# Tuning a minibinder against a DUF7674 protein, one side chain at a time

The target is a DUF7674 domain-containing protein from Bacteroidota: MKQLKTWDNYDRSPNSVENSLIMSDLSEEMAKWVEEGDEIDARRLMDTIERYFHEGDLPLTSIIYTDFLVTIMEAKRETRELIKTMMGSETKKNYFKLFNFYRESDS

The starting design is a 92-residue minibinder: DAFAEELRGNVLDALRDFARALEARAKTDEDRRVVRIAYDLVDRFEAADDDDELLIELMQLEKRAIGRVGEDDRKHFLKTVIRYEMVKEELQ

Here is the predicted structure of the unmutated complex.
């Protein structure tokens, strides 16, 4: 059940059940952005992800790795390159760490 | 760090479940070789202090398991490994 509408509603309180719902919503919105090319919402999402990497706790950022960044890595090359232009510095750093880890097993 | 330790335990549990799922569906000699690799990785991961190279091997196992295990099981294993790796790197 989705009670939350957007990733703007992230609750920084410890033990908030809403954090899991927000991450599910963010994953869905990112997938939607990828399909529709909605640049304004995509930039707002990427700004929010950057804020979470700066301010969020490990439980929050761990979900971003698995639900957000992995989805980007599995997208088409053109989509990945476009999203990378919208990433802040912490997001880009974590994306490349994940990308390198994910691809090291291809040999 | 207590959270990283929890995630490491989740990886070991997921790897054991993954090995069992692979074993349940194994039909060919190649399938059974993948099962042996998975159980070898369980033992090595449980015993390891330094798991950096083992995490790469777990990702390699996941790729070898394509077509040999249910997609939900494969995705759960993949996400569990990635979550631990990325948190571990964050804490370095």
């Amino acid at each position: 059940m989705k009670q939350l509408k957007t990733w703007d509603n992230y609750d920084r309180s410890p033990n908030s059940v809403e954090n899991s719902l927000i991450m599910s919503d963010l994953s869905e919105e990112m997938a939607k952005w990828v399909e529709e090319g909605d640049e304004i919402d995509a930039r707002r999402l990427m700004d929010t992800i950057e804020r979470y990497f700066h301010e969020g706790d490990l439980p929050l950022t761990s979900i971003i790795y698995t639900d957000f960044l992995v989805t980007i890595m599995e997208a088409k090359r053109e989509t990945r390159e476009l999203i990378k232009t919208m990433m802040g510095s912490e997001t880009k750093k974590n994306y490349f760490k994940l990308f390198n880890f994910y691809r090291e097993s291809d040999s | 760090d207590a959270f990283a330790e929890e995630l490491r335990g989740n990886v070991l549990d997921a790897l054991r479940d993954f090995a069992r799922a692979l074993e349940a569906r194994a039909k060919t000699d190649e399938d059974r070789r993948v099962v042996r690799i998975a159980y070898d990785l369980v033992d090595r991961f449980e015993a390891a202090d330094d798991d950096d190279e083992l995490l790469i091997e777990l990702m390699q196992l996941e790729k070898r398991a394509i077509g040999r295990v249910g997609e939900d099981d494969r995705k759960h294993f993949l996400k569990t490994v990635i979550r631990y790796e990325m948190v571990k790197e964050e804490l370095q």

The site on the target is largely helical. At one end, the target's Leu58, Pro59 and Ser62 meet helix 1 of the binder. Binder helix 4 runs across the middle, over the target's Tyr65, Thr66, Asp67 and Leu98. At the other end, binder helix 3 lies against the target's Phe101, Tyr102, Ser105 and Asp106.

Nothing here rests on binding measurements: every structure and effect is a prediction. Each variant makes one change to the template, meaning the best design so far, and is compared with it.

## F3D

What happens when aspartate replaces Phe3 in binder helix 1? The change is predicted to destabilize the complex, so the starting design remains the template.

The phenylalanine ring rests on the target's Leu58, Pro59 and Ser62. The aspartate variant cannot be placed reliably, leaving its contacts unknown, but a short, charged side chain is probably a poor partner for this mostly nonpolar patch.

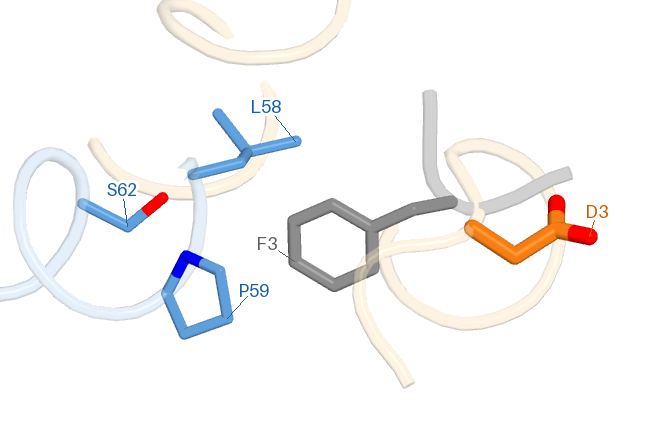
F3D beside the target's Leu58, Pro59 and Ser62, with the old side chain in gray, the new one in orange and target residues in blue. Each close-up shows one of several predicted models, with close polar atoms joined by dashes; the text follows the consensus of the predictions, so the two can differ.

## Q60R

How does arginine fare in place of Gln60 in binder helix 3? It is predicted to stabilize the complex, and this variant becomes the template.

Glutamine lies against the target's Ser105. Arginine keeps that contact and adds a hydrogen bond to the backbone of the target's Glu104. Its longer reach and hydrogen-bond donors plausibly account for the gain.

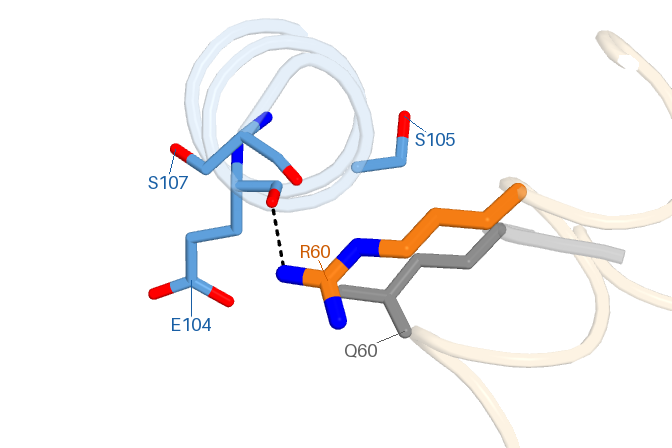
Q60R with the target's Glu104, Ser105 and Ser107.

## K79R

Does exchanging Lys79 for arginine in binder helix 4 matter? Predicted stability is about the same, and the template keeps lysine.

Both side chains form a salt bridge with the target's Asp67. Arginine trades packing against the target's Thr66 for a hydrogen bond to Thr71, while binder Val87 loses touch with target Ser62. The shared positive charge may be what counts.

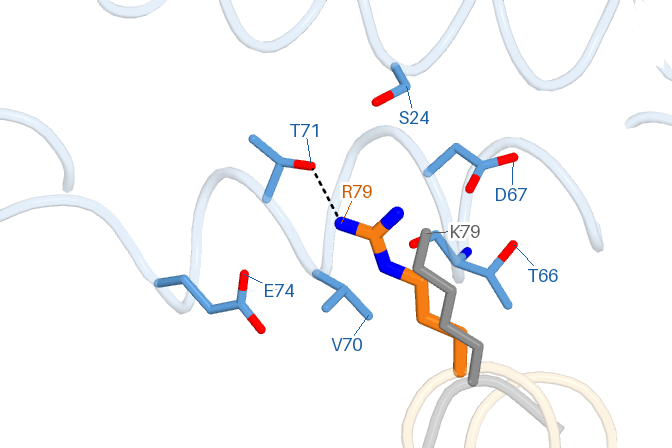
K79R near the target's Thr66, Asp67 and Thr71.

## V87Y

What about tyrosine for Val87, further along binder helix 4? This is predicted to destabilize the complex severely, and valine stays.

In the template, valine touches the target's Leu58 and Ser62; tyrosine retains only Leu58. Binder Phe3 also comes away from target Pro59 and Ser62, and binder Met86 from target Asn94. The large ring seems to displace its neighbours in a space suited to something small.

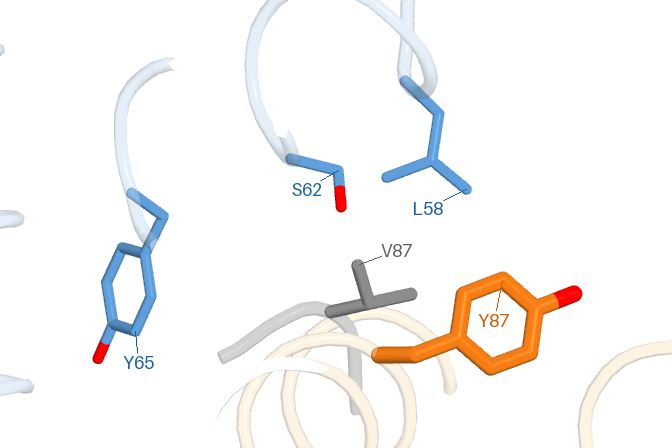
V87Y alongside the target's Leu58, Ser62 and Tyr65.

## F3L

How does leucine compare with the binder's Phe3? A less stable complex is predicted, so the change is dropped.

Leucine keeps the target's Leu58 and reaches Pro14, but gives up Pro59 and Ser62. Other contacts come and go, and even a new salt bridge from binder Glu90 to target Lys97 does not compensate. Hydrophobicity alone appears insufficient here, perhaps because a flat ring covers the patch better.

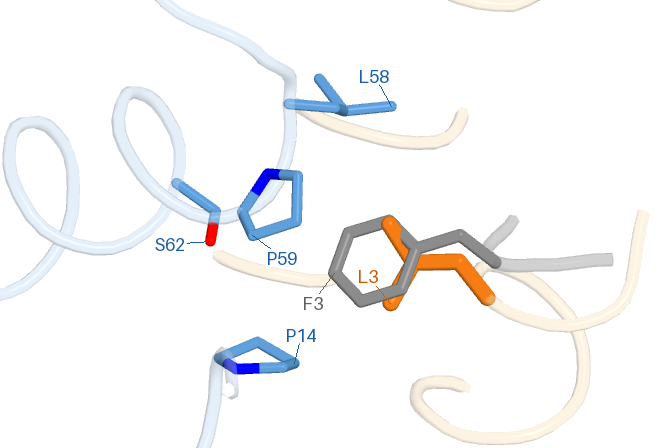
F3L with the target's Pro14, Leu58, Pro59 and Ser62.

## F3Y

And if the binder's Phe3 becomes tyrosine? The predicted stability hardly moves, and the template is unchanged.

Tyrosine preserves the packing against the target's Leu58, Pro59 and Ser62, and adds a hydrogen bond to Ser62. Alongside the aspartate and leucine results, this suggests that the aromatic ring does the work. A hydroxyl that merely exchanges water for a protein partner often gains little.

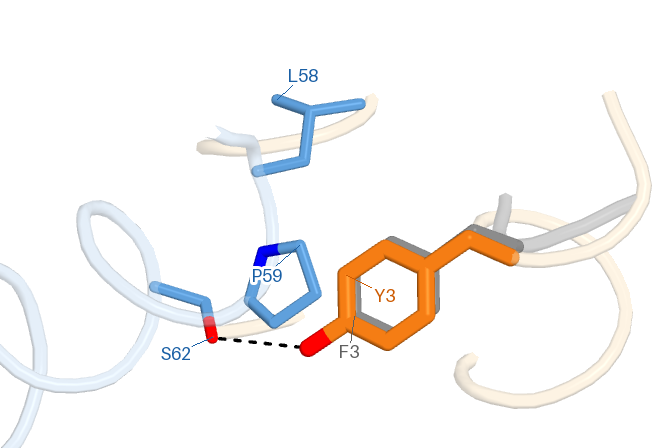
F3Y beside the target's Leu58, Pro59 and Ser62.

## R83K

What does lysine do in place of Arg83 in binder helix 4? The change is predicted to be roughly neutral, so arginine is retained.

Like arginine, lysine lies along the target's Ser62 and Thr66. The hydrogen bond to Thr66 disappears, as does the contact between binder Val87 and target Ser62. Both seem dispensable while a long, flexible, basic side chain fills this position.

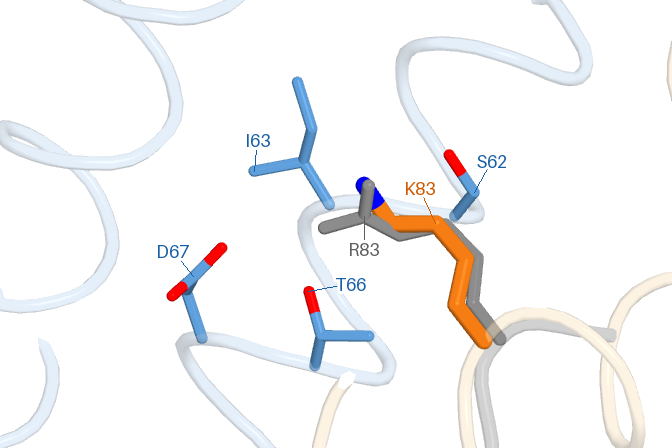
R83K with the target's Ser62, Ile63, Thr66 and Asp67.

## M86Q

How does the complex respond to glutamine at Met86 in binder helix 4? The prediction is destabilization, and the template keeps methionine.

Methionine touches the target's Tyr65, Asn94, Lys97 and Leu98, whereas glutamine holds only Tyr65. The binder's Phe3, Val81 and Val87 also lose contacts, although its Ile82 and Glu90 gain some. Glutamine is similar in length, but its polar amide probably packs less well on this surface.

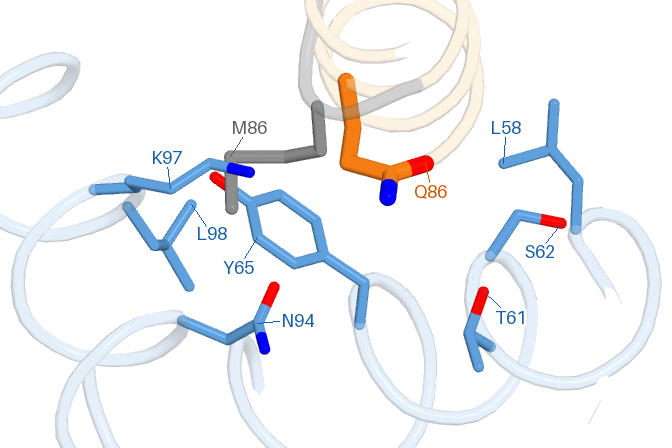
M86Q among the target's Tyr65, Asn94, Lys97 and Leu98.

## I82R

What follows from putting arginine at Ile82 in binder helix 4? It is predicted to destabilize the complex greatly and is not carried forward.

Isoleucine sits among the target's Val70, Leu98, Phe101 and Tyr102. No trustworthy arrangement emerges for the arginine variant, but burying a long, charged group in that hydrophobic cluster is likely to be costly.

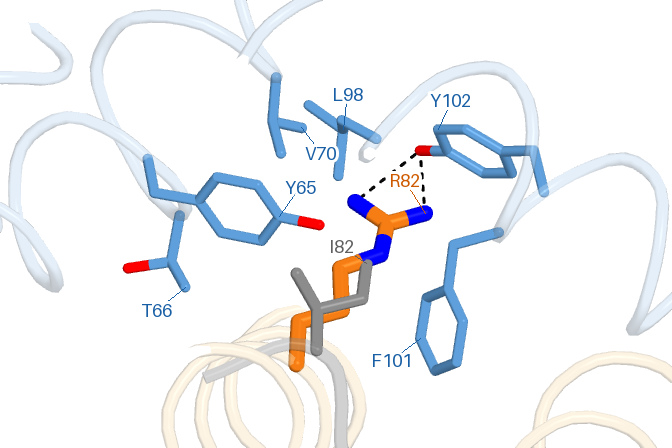
I82R with the target's Val70, Leu98, Phe101 and Tyr102.

## R83I

What if isoleucine takes the place of the binder's Arg83? Strong destabilization is predicted, and the template stands.

Arginine runs along the target's Ser62 and Thr66, hydrogen bonding to the latter. The variant's binding geometry is too uncertain to describe. One possibility is that a stiff side chain, branched close to the backbone, fits badly against these polar residues.

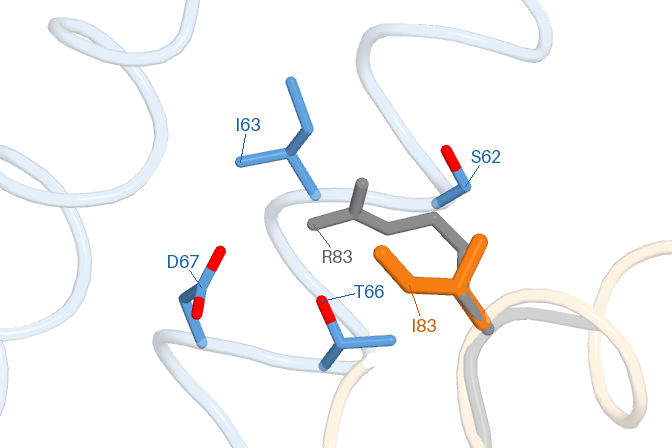
R83I near the target's Ser62, Ile63, Thr66 and Asp67.

## M86Y

How does tyrosine fare at the binder's Met86? This change is predicted to stabilize the complex, and it joins Q60R in the template.

Tyrosine keeps the target's Tyr65 but leaves Asn94, Lys97 and Leu98 for Thr61 and Ser62, with a hydrogen bond to Thr61. Nearby, binder Ile82 gains target Tyr65 and Thr66, and binder Arg83 shifts its hydrogen bond from Thr66 to Ser62. The binder's Phe3 and Val81 give up some packing. A ring with a polar tip appears well matched to this mix of aromatic and hydroxyl-bearing residues.

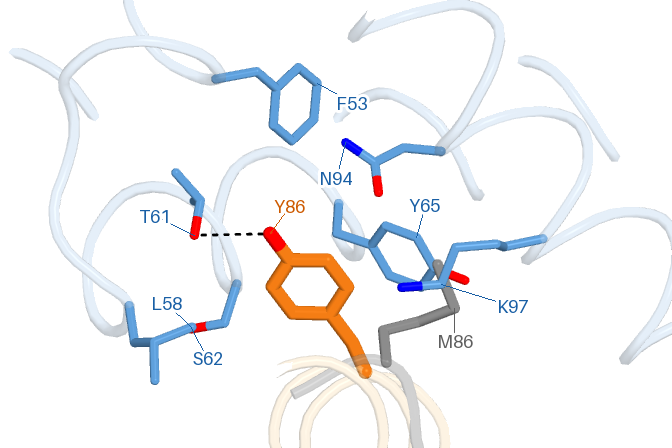
M86Y among the target's Thr61, Ser62, Tyr65, Asn94 and Lys97.

## R83A

What is the effect of shortening the binder's Arg83 to alanine? The complex is predicted to lose stability, so arginine stays.

Arginine now hydrogen bonds to the target's Ser62 and lies against Ser62, Ile63 and Thr66, while alanine only grazes Thr66. The binder's Arg60 and Ile82 lose contacts too, despite gains at its Leu78 and Glu89. With lysine tolerated and isoleucine not, this position seems to need length and a polar or charged end.

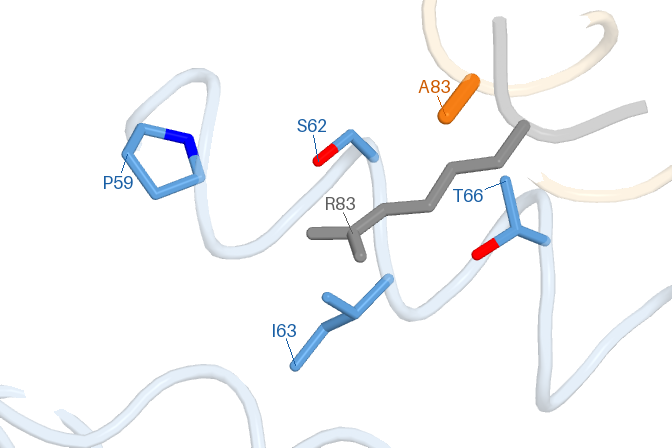
R83A with the target's Pro59, Ser62, Ile63 and Thr66.

## Y86L

How does leucine compare with the binder's new Tyr86? It is predicted to destabilize the complex by a wide margin, and tyrosine is kept.

Leucine still touches the target's Ser62 and Tyr65, but both the packing and the hydrogen bond at Thr61 vanish. Binder Ile82 also loses target Thr66, and binder Arg83 loses target Ile63. Tyrosine's reach, ring and hydroxyl may all contribute; this change removes them together.

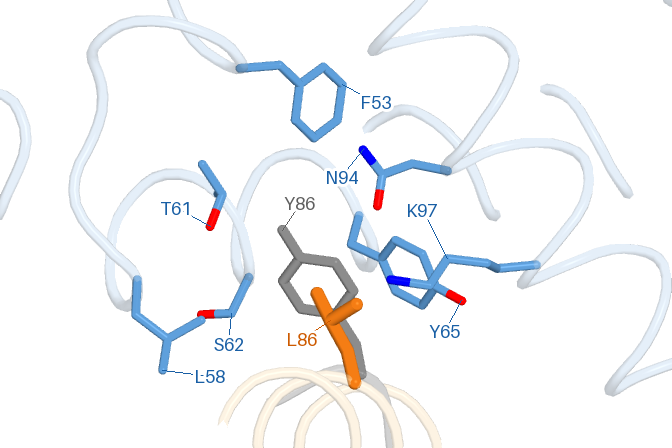
Y86L beside the target's Thr61, Ser62 and Tyr65.

## I82E

What does glutamate do at the binder's Ile82? A large loss of stability is predicted, leaving the template as it is.

Glutamate stays against the target's Leu98, Phe101 and Tyr102, but loses Tyr65, Thr66 and Val70. It hydrogen bonds to Tyr102, and binder Glu85 does so to target Tyr65. Those bonds probably cannot repay the cost of stripping water from a carboxylate. Charge of either sign looks unwelcome here.

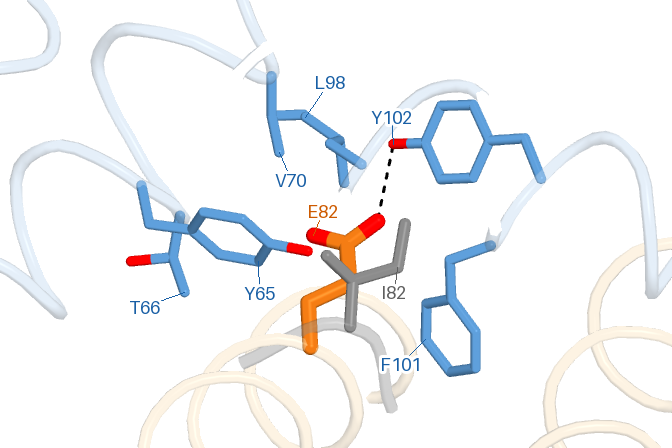
I82E among the target's Tyr65, Thr66, Val70, Leu98, Phe101 and Tyr102.

## I82L

And what does leucine do at the binder's Ile82? The change is predicted to stabilize the complex, and it enters the template.

Leucine touches less of the target, keeping Leu98 and Phe101 while releasing Tyr65, Thr66, Val70 and Tyr102. However, the binder's Glu62 and Lys63 now settle against target Tyr102, and Glu62 hydrogen bonds to it. Binder Arg60 loses its bond to the target's Glu104 backbone. Leucine branches further from the backbone and generally suits helices better than isoleucine, which may let the neighbouring helix 3 sit more favorably.

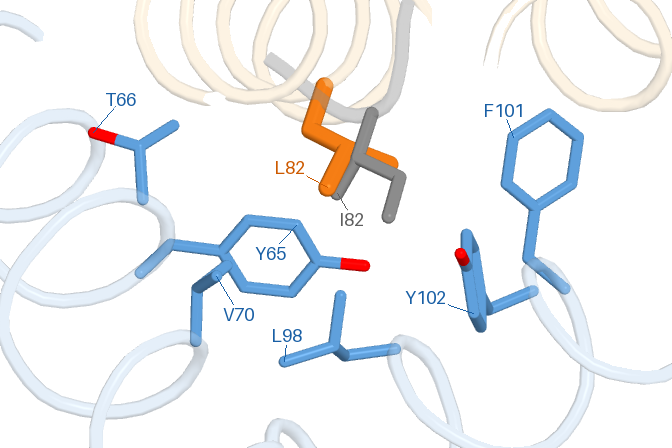
I82L among the target's Tyr65, Thr66, Val70, Leu98, Phe101 and Tyr102.

## L82V

What happens when the binder's Leu82 becomes valine? Destabilization is predicted, and leucine remains.

Valine keeps the target's Leu98 and Phe101 and picks up Tyr65 and Thr66. Yet binder Glu62 and Lys63 no longer pack against target Tyr102, and the Glu62 hydrogen bond is gone. This reversal supports the idea that position 82 matters partly through how it seats its neighbours.

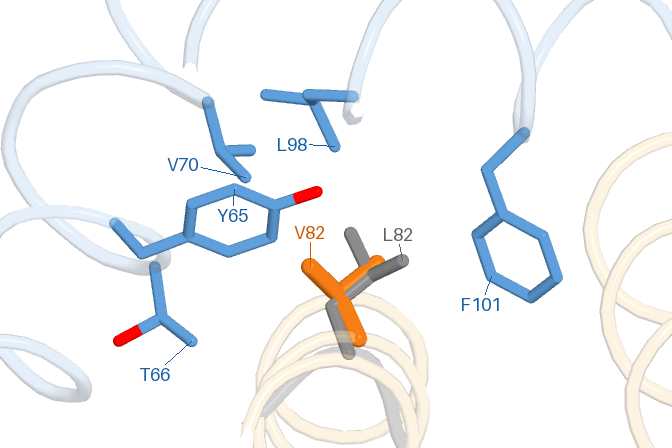
L82V with the target's Tyr65, Thr66, Leu98 and Phe101.

## Q60R+I82L+M86Y

The best design overall carries Q60R+I82L+M86Y. Together, these changes are predicted to stabilize the complex greatly relative to the start, and the interface is modelled with confidence.

Its sequence is: DAFAEELRGNVLDALRDFARALEARAKTDEDRRVVRIAYDLVDRFEAADDDDELLIELMRLEKRAIGRVGEDDRKHFLKTVLRYEYVKEELQ

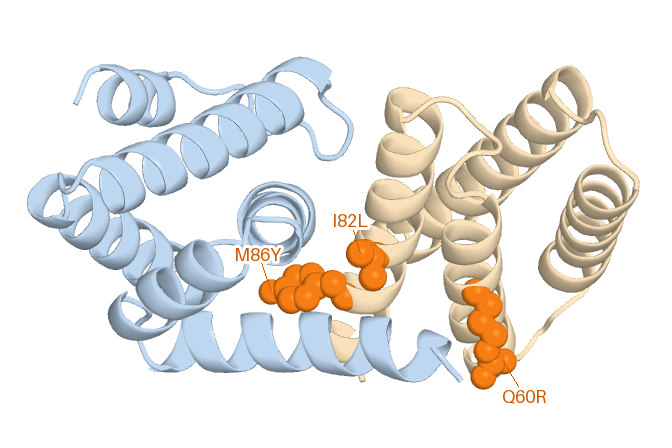
The whole final complex, with the target in pale blue, the binder in pale orange and the Q60R+I82L+M86Y side chains as orange spheres.

## What this target wants from a binder

The predictions favor an interface centred on binder helix 4. Position 82 does best with leucine against the target's Leu98 and Phe101, and position 86 with tyrosine against Thr61, Ser62 and Tyr65. Position 83 suits a long, basic side chain along the target's Ser62 and Thr66, while either lysine or arginine at 79 pairs with its Asp67.

On the flanks, the predictions favor an aromatic ring at binder position 3, over the target's Leu58 and Pro59, and arginine at 60, which in the final design hydrogen bonds to the target's Ser105 backbone. Contacts from binder Glu62 and Lys63 to target Tyr102 also look worth preserving, though neither position is varied directly.

The binder changes to avoid, by these predictions, are charge or valine at 82, isoleucine or alanine at 83, glutamine or leucine at 86, aspartate or leucine at 3, and a bulky tyrosine at 87.